Q: The target is a DUF3006 domain-containing protein from Clostridiaceae, with this sequence: MKGVVDRIEGNMVVVVLDDEQVVEINIDDFEDKVKEGDVVFKRCLKWAVDYKETEKRKETVEKYLDLFEE

The starting binder is an antibody Fv: VH: QVQLVQSGAEVKKPGSSVKVSCKASGGNSDLYSDSWVRQAPGQGLEWMGGIIPIDGTTNYAQKFQGRVTITADESTSTAYMELSSLRSEDTAVYYCARGPGLFWVSQFWGQGTLVTVSS VL: DIVMTQSPDSLAVSLGERATINCKSSQSLYNYLAKLHSLAWYQQKPGQPPKLLIYWASKRASGVPDRFSGSGSGTDFTLTISSLQAEDVAVYYCQQFRLTPATFGQGTKVEIK

In silico complex, binder last:
């Protein structure tokens, strides 16, 4: 179960899952420090950051942002 | 520049199916998506679904899930939308539209295909 | 589904005056990877397909006159026509592309007063 951190509101981390469901996760349930745009996944009882996938997805989005034809 | 040309208007009976084609010309990117948007007479726009032809990824609005099939033939630069089990409320102009493949926003639009469902 | 609500439903504006159309989404349209809002504006004249005016909330599409501008963030967005021209008489739609299904506002008809 993977998703991307949409925003952080106090102790609440809002994650948009890859199936587009929105979940709210307490920040204390993360193994790593999280920030907006991080790709996160559930590992047993906690959540972790997938740093490689985070960078991969950022690169993909940047590629598509410039495809509107003039 | 991209141009999208759709197949002609159709008159269908309830319970039948319709398949609308959308042929693209121009443009050199293969990183695009094709969307299908319909508009009932006097009404607004309704997104039905889309396809990203390079990898075949499809997405359908829940309202049409099970009735709509969207396909693409890259060798002919043609996308298809088939809507089955037609009802009178499916009477609409059906548009194909194209934009950047990751996002369902449409820069280029076909001329529209009127599908009339009547008994 | 993300609900898009436009206001007003219709608008009459004198030639050369400012027209303002509002669009509100039922949830945030911010795309965390793009760092932009997934909102577009389209113009549709009778008998024609829609035409893309604005994407990513504020970027003008190719060939769109400078008098068209988009603004807003989060759930609240605005299309502004700074000096209405006769050819701007049309129905205008906002559209979110943050989540599937993409959804449109109900449209705003703009007329000359």
């Amino acid at each position: 179960m993977k998703g991307v951190v949409d925003r952080i509101e106090g102790n609440m981390v809002v994650v948009v899952l890859d199936d587009e469901q929105v979940v709210e996760i307490n920040i204390d349930d993360f193994e790593d420090k999280v920030k907006e745009g991080d790709v996160v996944f559930k590992r047993c009882l906690k959540w972790a950051v997938d740093y490689k996938e985070t960078e991969k997805r950022k690169e993909t989005v940047e590629k598509y942002l410039d495809l509107f034809e003039e | 520049q991209v141009q999208l040309v759709q197949s002609g208007a159709e008159v269908k009976k309830p319970g039948s199916s319709v398949k609308v084609s959308c042929k693209a010309s121009g443009g050199n990117s293969d990183l695009y998506s094709d969307s299908w948007v319909r508009q009932a007479p006097g009404q607004g726009l309704e997104w039905m679904g889309g396809i990203i032809p390079i990898d075949g990824t499809t997405n359908y609005a829940q309202k049409f899930q099970g009735r709509v099939t969207i396909t693409a033939d890259e060798s002919t630069s043609t996308a298809y939308m088939e809507l089955s089990s037609l009802r009178s409320e499916d009477t609409a102009v059906y548009y194909c539209a194209r934009g950047p493949g990751l996002f369902w926003v449409s820069q280029f639009w076909g001329q529209g295909t009127l599908v009339t469902v009547s008994s | 589904d993300i609900v898009m609500t436009q206001s007003p439903d219709s608008l009459a504006v004198s030639l050369g005056e400012r027209a303002t159309i509002n669009c509100k989404s039922s949830q945030s349209l911010y795309n965390y990877l793009a760092k932009l809002h997934s909102l577009a504006w389209y113009q549709q004249k009778p008998g024609q397909p829609p035409k893309l005016l604005i994407y990513w909330a504020s970027k003008r599409a190719s060939g769109v006159p400078d008098r068209f501008s988009g603004s807003g963030s989060g759930t609240d967005f605005t299309l502004t026509i700074s000096s209405l021209q006769a050819e701007d008489v049309a129905v205008y739609y906002c559209q979110q592309f943050r989540l599937t299904p993409a959804t449109f506002g109900q449209g705003t008809k703009v007329e000359i007063k």

How does it sit on the target?

A: The structures and binding changes all come from a computational model that scores predicted interfaces, so nothing here is measured. H: and L: mark the antibody's heavy and light chains, each numbered sequentially, and unprefixed residues belong to the target.

CDR-H3 covers a largely hydrophobic helical surface. H:Pro100 lies against Leu67 and Phe68, H:Leu102 against Val61 and Tyr64, H:Phe103 against Tyr64 and Leu65, and H:Val105 against Phe68. L:Tyr55 and L:Trp56 also meet Phe68. Elsewhere, CDR-L1 reaches the strand residues Val4 and Asp6, while CDR-L3 hydrogen-bonds to Glu20.

Q: What happens with H:P100I and L:L99F?

A: Predicted affinity decreases. In the parent sequence, H:Pro100 rests on Leu67 and Phe68, and L:Leu99 on Glu20. The variant cannot be placed reliably, so its contacts are unknown. Losing proline's rigidity may loosen CDR-H3, but either substitution could be responsible.

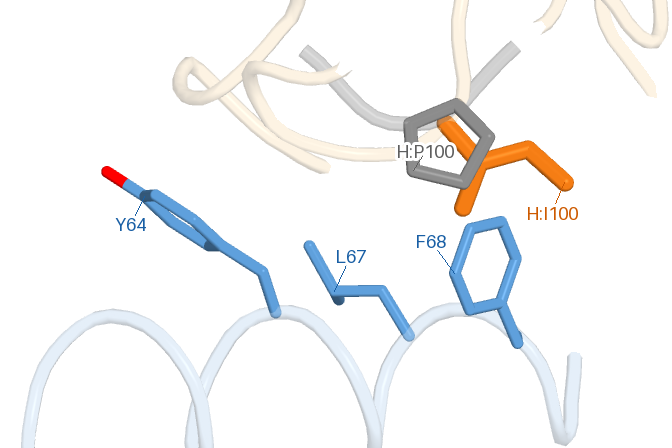
H:P100I near Tyr64, Leu67 and Phe68, with the old side chain gray, the new one orange and target residues blue. Each close-up shows one of several predicted models, with close polar atoms joined by dashes; some don't hold up in repeat predictions, and the text doesn't count them.

Q: How about H:V105D with L:L99Y?

A: This variant is expected to be a weaker binder, and its pose is uncertain. Aspartate puts a charge where valine touches Phe68, which may be costly, while tyrosine may fit less well than leucine beside Glu20.

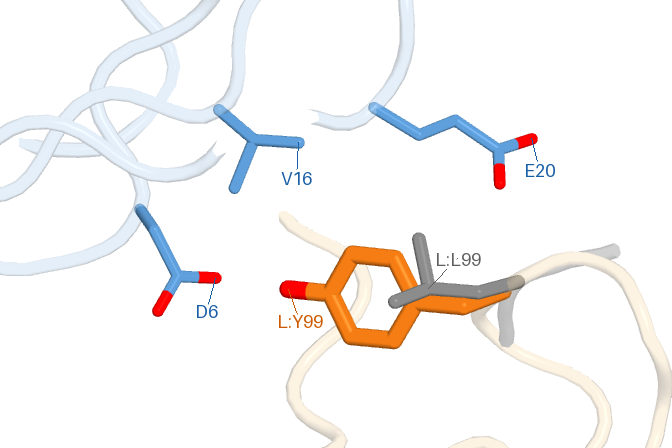
L:L99Y with target Asp6, Val16 and Glu20.

Q: What do H:V105M and L:Y55M do?

A: Predicted affinity is about the same, so neither is kept. L:Met55 preserves tyrosine's contact with Phe68, whereas H:Met105 loses valine's. A new salt bridge from L:Lys59 to Glu69 may help offset lost heavy-chain packing on Leu67 and Glu69.

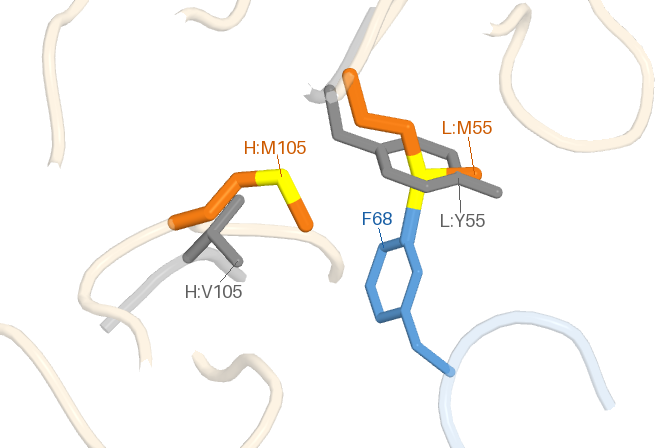
L:Y55M and H:V105M with target Phe68.

Q: And H:Q107M with L:Y32H?

A: The pair is expected to enhance affinity, and both enter the parent sequence. H:Met107 trades glutamine's hydrogen bond to the Glu69 backbone for packing on Phe68. L:His32 keeps tyrosine's contact with Asp6 and adds hydrogen bonds to the Asp6 backbone and to Glu36. Histidine's compact polar ring plausibly suits this acidic patch, though the two effects cannot be separated.

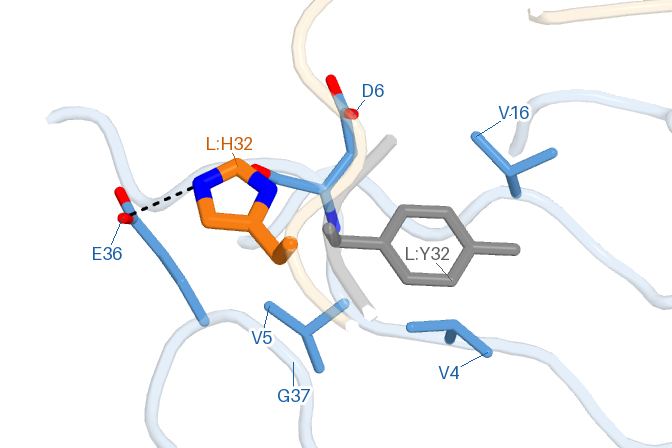
L:Y32H among target residues including Val4, Asp6, Glu36 and Gly37.

Q: What does L:L33G do alone?

A: Predicted affinity decreases sharply. Leucine spans Val4 on a strand and Val61 on a helix, and the glycine variant has no dependable pose. Removing the side chain probably sacrifices hydrophobic contact and makes CDR-L1 more flexible.

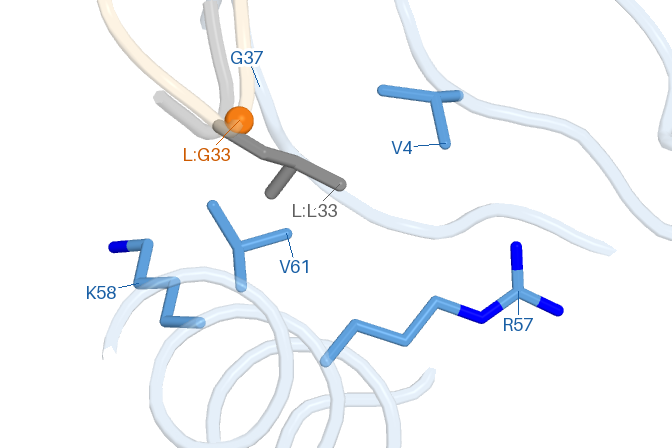
L:L33G overlaid on the parent's pose, with Val4, Arg57, Lys58 and Val61.

Q: What about H:F103V and L:L99H?

A: They are predicted to destabilize the complex greatly. In the current parent, H:Phe103 touches Phe68 and L:Leu99 touches Glu20, but the variant's placement is unclear. Valine may be too short to replace the aromatic ring, and histidine may add a cost of its own.

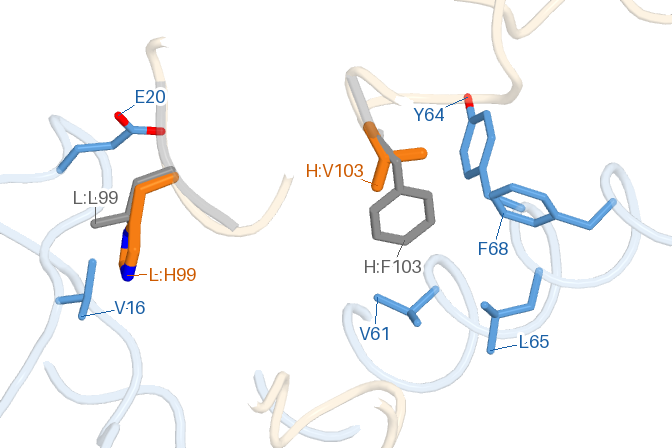
H:F103V and L:L99H overlaid on the parent's pose, with Glu20, Tyr64, Leu65 and Phe68.

Q: How does H:L102K with H:V105L fare?

A: It is inferior by the score, with no trustworthy pose. Lysine brings a charge to the place where leucine meets Val61 and Tyr64, a likely mismatch. The larger side chain at H:105 could also disturb the fit against Phe68.

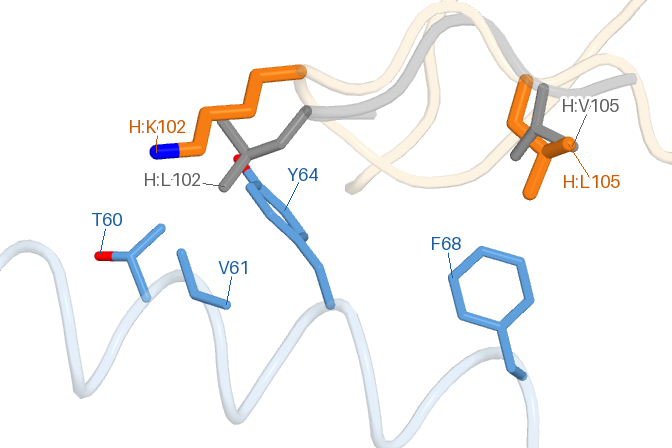
H:L102K and H:V105L with target Thr60, Val61, Tyr64 and Phe68.

Q: And L:L33M with L:Y55F?

A: Predicted affinity holds roughly level, and the parent sequence stays. L:Met33 retains Val4 and Val61 and also reaches Arg57 and Lys58, so extra contacts need not bring a gain. L:Phe55 meets Phe68 as tyrosine does, suggesting that the hydroxyl matters little.

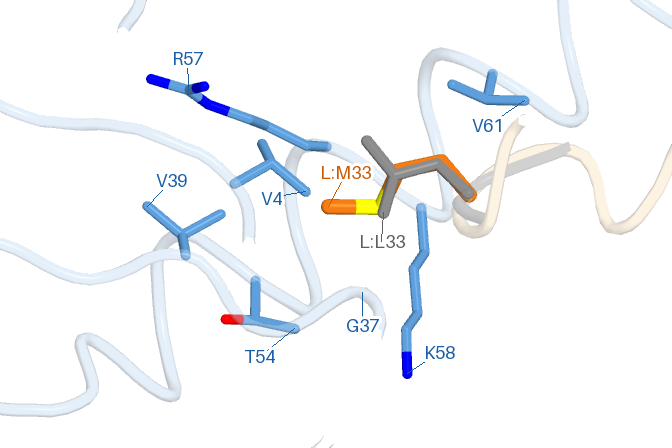
L:L33M among target residues including Val4, Arg57, Lys58 and Val61.

Q: What comes of L:N31D and L:T100S?

A: The variant is comparable by the score and is not adopted. Neither asparagine nor aspartate at L:31 engages the target consistently. L:Ser100 keeps a hydrogen bond to Glu20 but loses threonine's packing and backbone hydrogen bond there, so a hydroxyl may be enough.

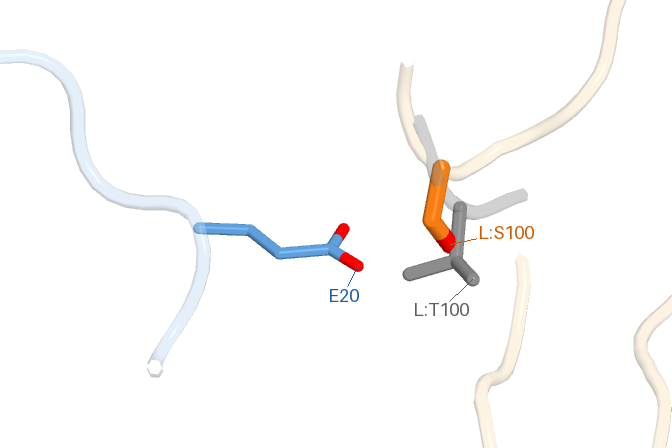
L:T100S with target Glu20.

Q: What about L:K35E by itself?

A: Predicted affinity increases, and the substitution is carried forward. Neither residue has a stable target contact in this comparison, so contacts do not explain the gain. One possibility is that reversing the charge suits a loop lying near the target's basic Arg57 and Lys58.

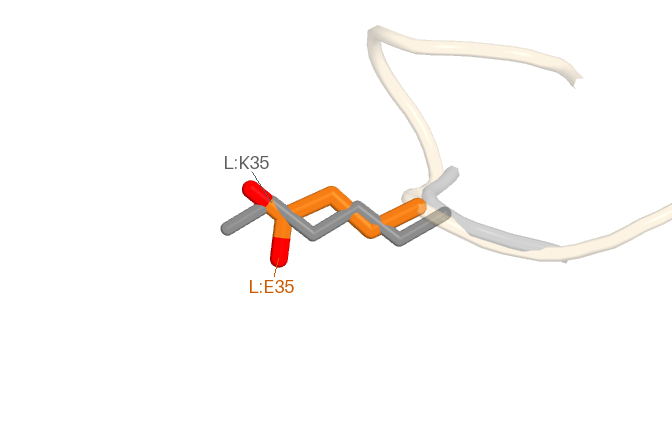
L:K35E, with no target residue close enough to draw.

Q: What does L:Y55R do?

A: It is predicted to stabilize the complex and joins the parent sequence. At this framework position, tyrosine leans on Phe68. Arginine instead forms salt bridges with Asp66 and Glu69 and hydrogen-bonds to the Leu65 backbone, so its long, positive side chain appears to complement the helix's acidic end. Nearby packing shifts too: Phe68 exchanges H:Phe103, H:Val105 and L:Trp56 for H:Tyr32 and H:Phe108.

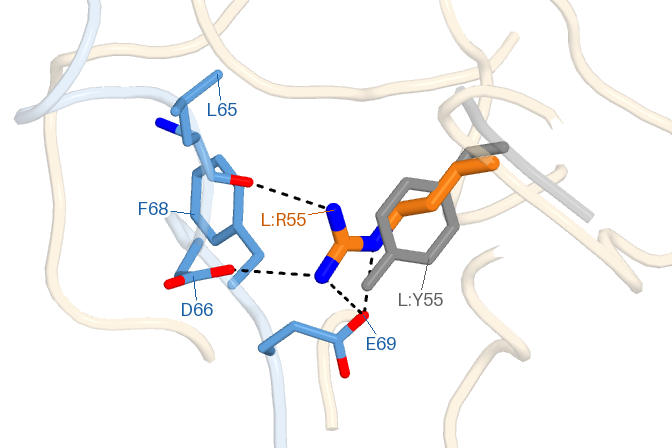
L:Y55R with target Leu65, Asp66, Phe68 and Glu69.

Q: How do H:L31F and H:L102T compare with that parent?

A: They are expected to reduce affinity substantially. In CDR-H1, H:Phe31 touches Tyr64 just as leucine does, but H:Thr102 gives up leucine's hold on Val61 and Tyr64. That lost hydrophobic packing is a plausible cause, although the phenylalanine may contribute.

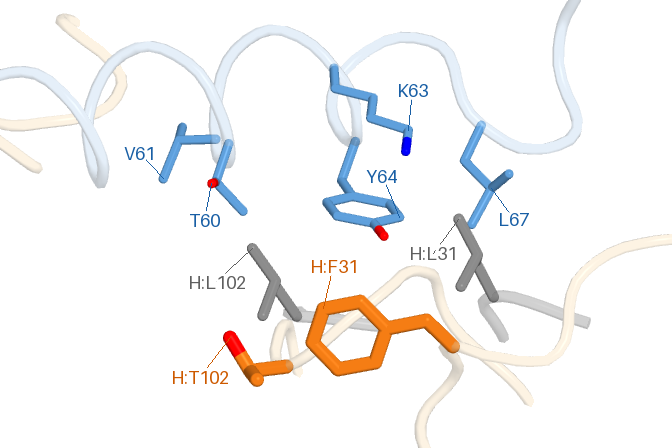
H:L31F and H:L102T with target Val61, Lys63, Tyr64 and Leu67.

Q: And H:S29T with L:L33A?

A: Predicted affinity is essentially unchanged, and neither is retained. H:Thr29 contacts Phe68 like the serine before it. L:Ala33 touches Val61 in place of leucine's Val4, Arg57 and Lys58. Alanine's tolerance here suggests that glycine's problem is flexibility, or having no side chain at all, more than a need for bulk.

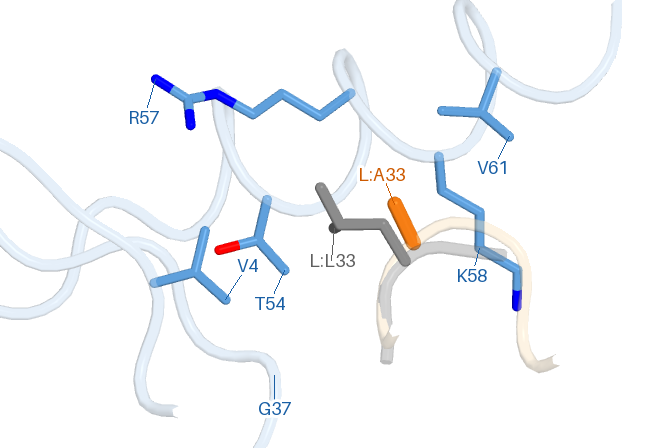
L:L33A among target residues including Val4, Arg57, Lys58 and Val61.

Q: What happens with H:M107Q and L:W56A?

A: This variant is expected to be a stronger binder and becomes the parent sequence. The restored H:Gln107 keeps methionine's packing on Phe68 and adds a hydrogen bond to its backbone. In CDR-L2, alanine loses tryptophan's contact with Leu65. H:Phe103 moves from Tyr64 to Leu65, and H:Val105 regains Phe68 as H:Tyr32 and H:Phe108 leave it. Removing the large ring may let CDR-H3 settle, but neither substitution is tested alone.

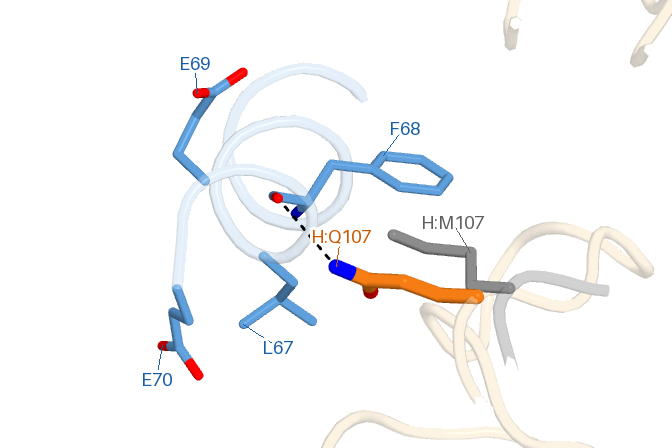
H:M107Q with target Leu67, Phe68, Glu69 and Glu70.

Q: What about H:G101A?

A: It is expected to reduce affinity. Glycine only grazes Tyr64, whereas alanine presses against it, and neighboring H:Pro100 loses Leu67. The added methyl group may shift the loop or restrict a backbone shape that glycine allows.

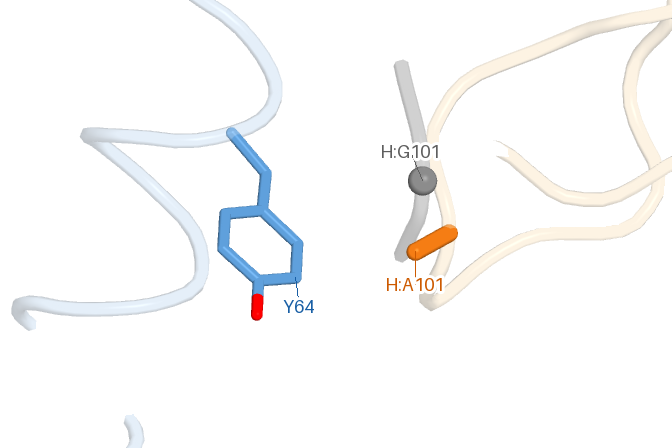
H:G101A with target Tyr64.

Q: How does H:L31M with L:H32K fare?

A: By the score, it is far inferior. H:Met31 keeps Lys63 and Tyr64 and adds Leu67, while L:Lys32 keeps Glu36 and adds Gly37, without forming a salt bridge. Meanwhile L:Leu33 loses Gly37, and L:Thr100 loses its packing against Glu20. These modest shifts do not readily explain so large a drop.

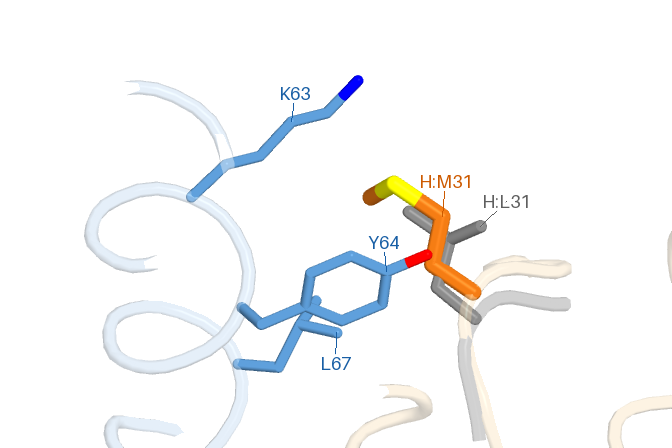
H:L31M with target Lys63, Tyr64 and Leu67.

Q: And L:A34N with L:R55M?

A: Predicted affinity decreases steeply. L:Asn34 touches Val61 as alanine does. L:Met55 lies against Leu65 and Phe68 but cannot replace arginine's salt bridge to Glu69, and CDR-H3 loses some packing on Leu67 and Phe68. The missing charge probably matters, though a polar asparagine against Val61 may also hurt.

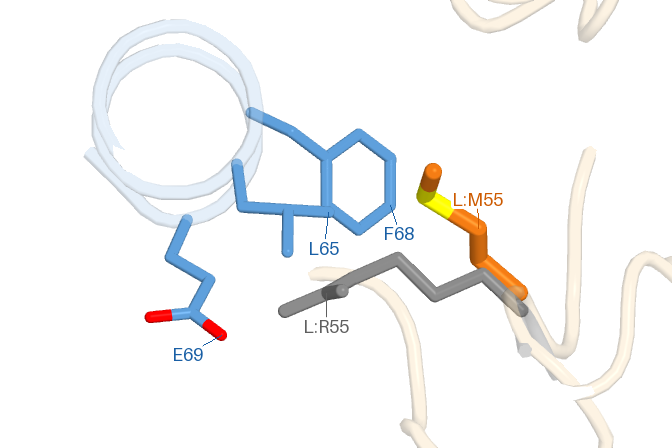
L:R55M with target Leu65, Phe68 and Glu69.

Q: Which design is best overall?

A: It is the parent sequence established by H:M107Q and L:W56A: VH: QVQLVQSGAEVKKPGSSVKVSCKASGGNSDLYSDSWVRQAPGQGLEWMGGIIPIDGTTNYAQKFQGRVTITADESTSTAYMELSSLRSEDTAVYYCARGPGLFWVSQFWGQGTLVTVSS VL: DIVMTQSPDSLAVSLGERATINCKSSQSLYNHLAELHSLAWYQQKPGQPPKLLIRAASKRASGVPDRFSGSGSGTDFTLTISSLQAEDVAVYYCQQFRLTPATFGQGTKVEIK

It carries L:Y32H, L:K35E, L:Y55R and L:W56A, with the heavy chain back at its starting sequence. It is expected to be a much stronger binder than the start. Its interface is predicted with confidence and includes salt bridges from L:Glu35 to Lys58, L:Arg55 to Glu69 and L:Arg98 to Asp6.

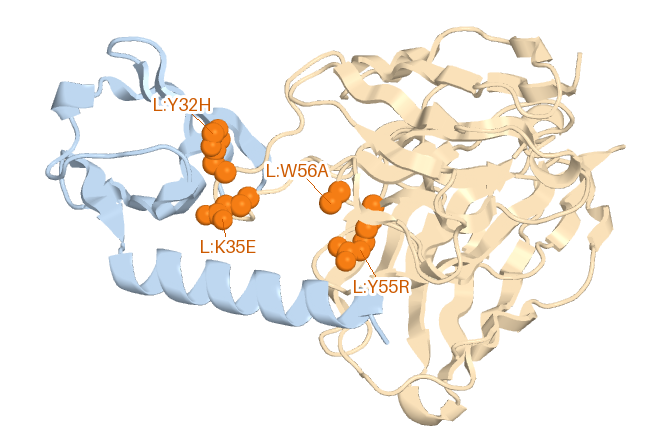
The whole final complex, with the target pale blue, the binder pale orange and side chains that differ from the start as orange spheres.

Q: What does this target want from a binder?

A: The predictions favor a hydrophobic center with matched charges around it. H:Pro100, H:Leu102, H:Phe103 and H:Val105 cover the helical surface from Val61 to Phe68, with glycine preferred over alanine at H:101. The clearest gains, each from a single substitution, are a negative side chain at L:35 near Lys58 and arginine at L:55 near Glu69.

Paired substitutions give less direct support for histidine at L:32 beside Glu36, a small residue at L:56 and hydrogen-bonding glutamine at H:107. L:33 appears to accept nonpolar side chains of several sizes, and L:100 either threonine or serine facing Glu20.

The predictions argue against glycine at L:33. They also disfavor charged or smaller polar residues in the CDR-H3 patch, rings in place of L:Leu99 and lysine at L:32, although those warnings all rest on variants with a second substitution.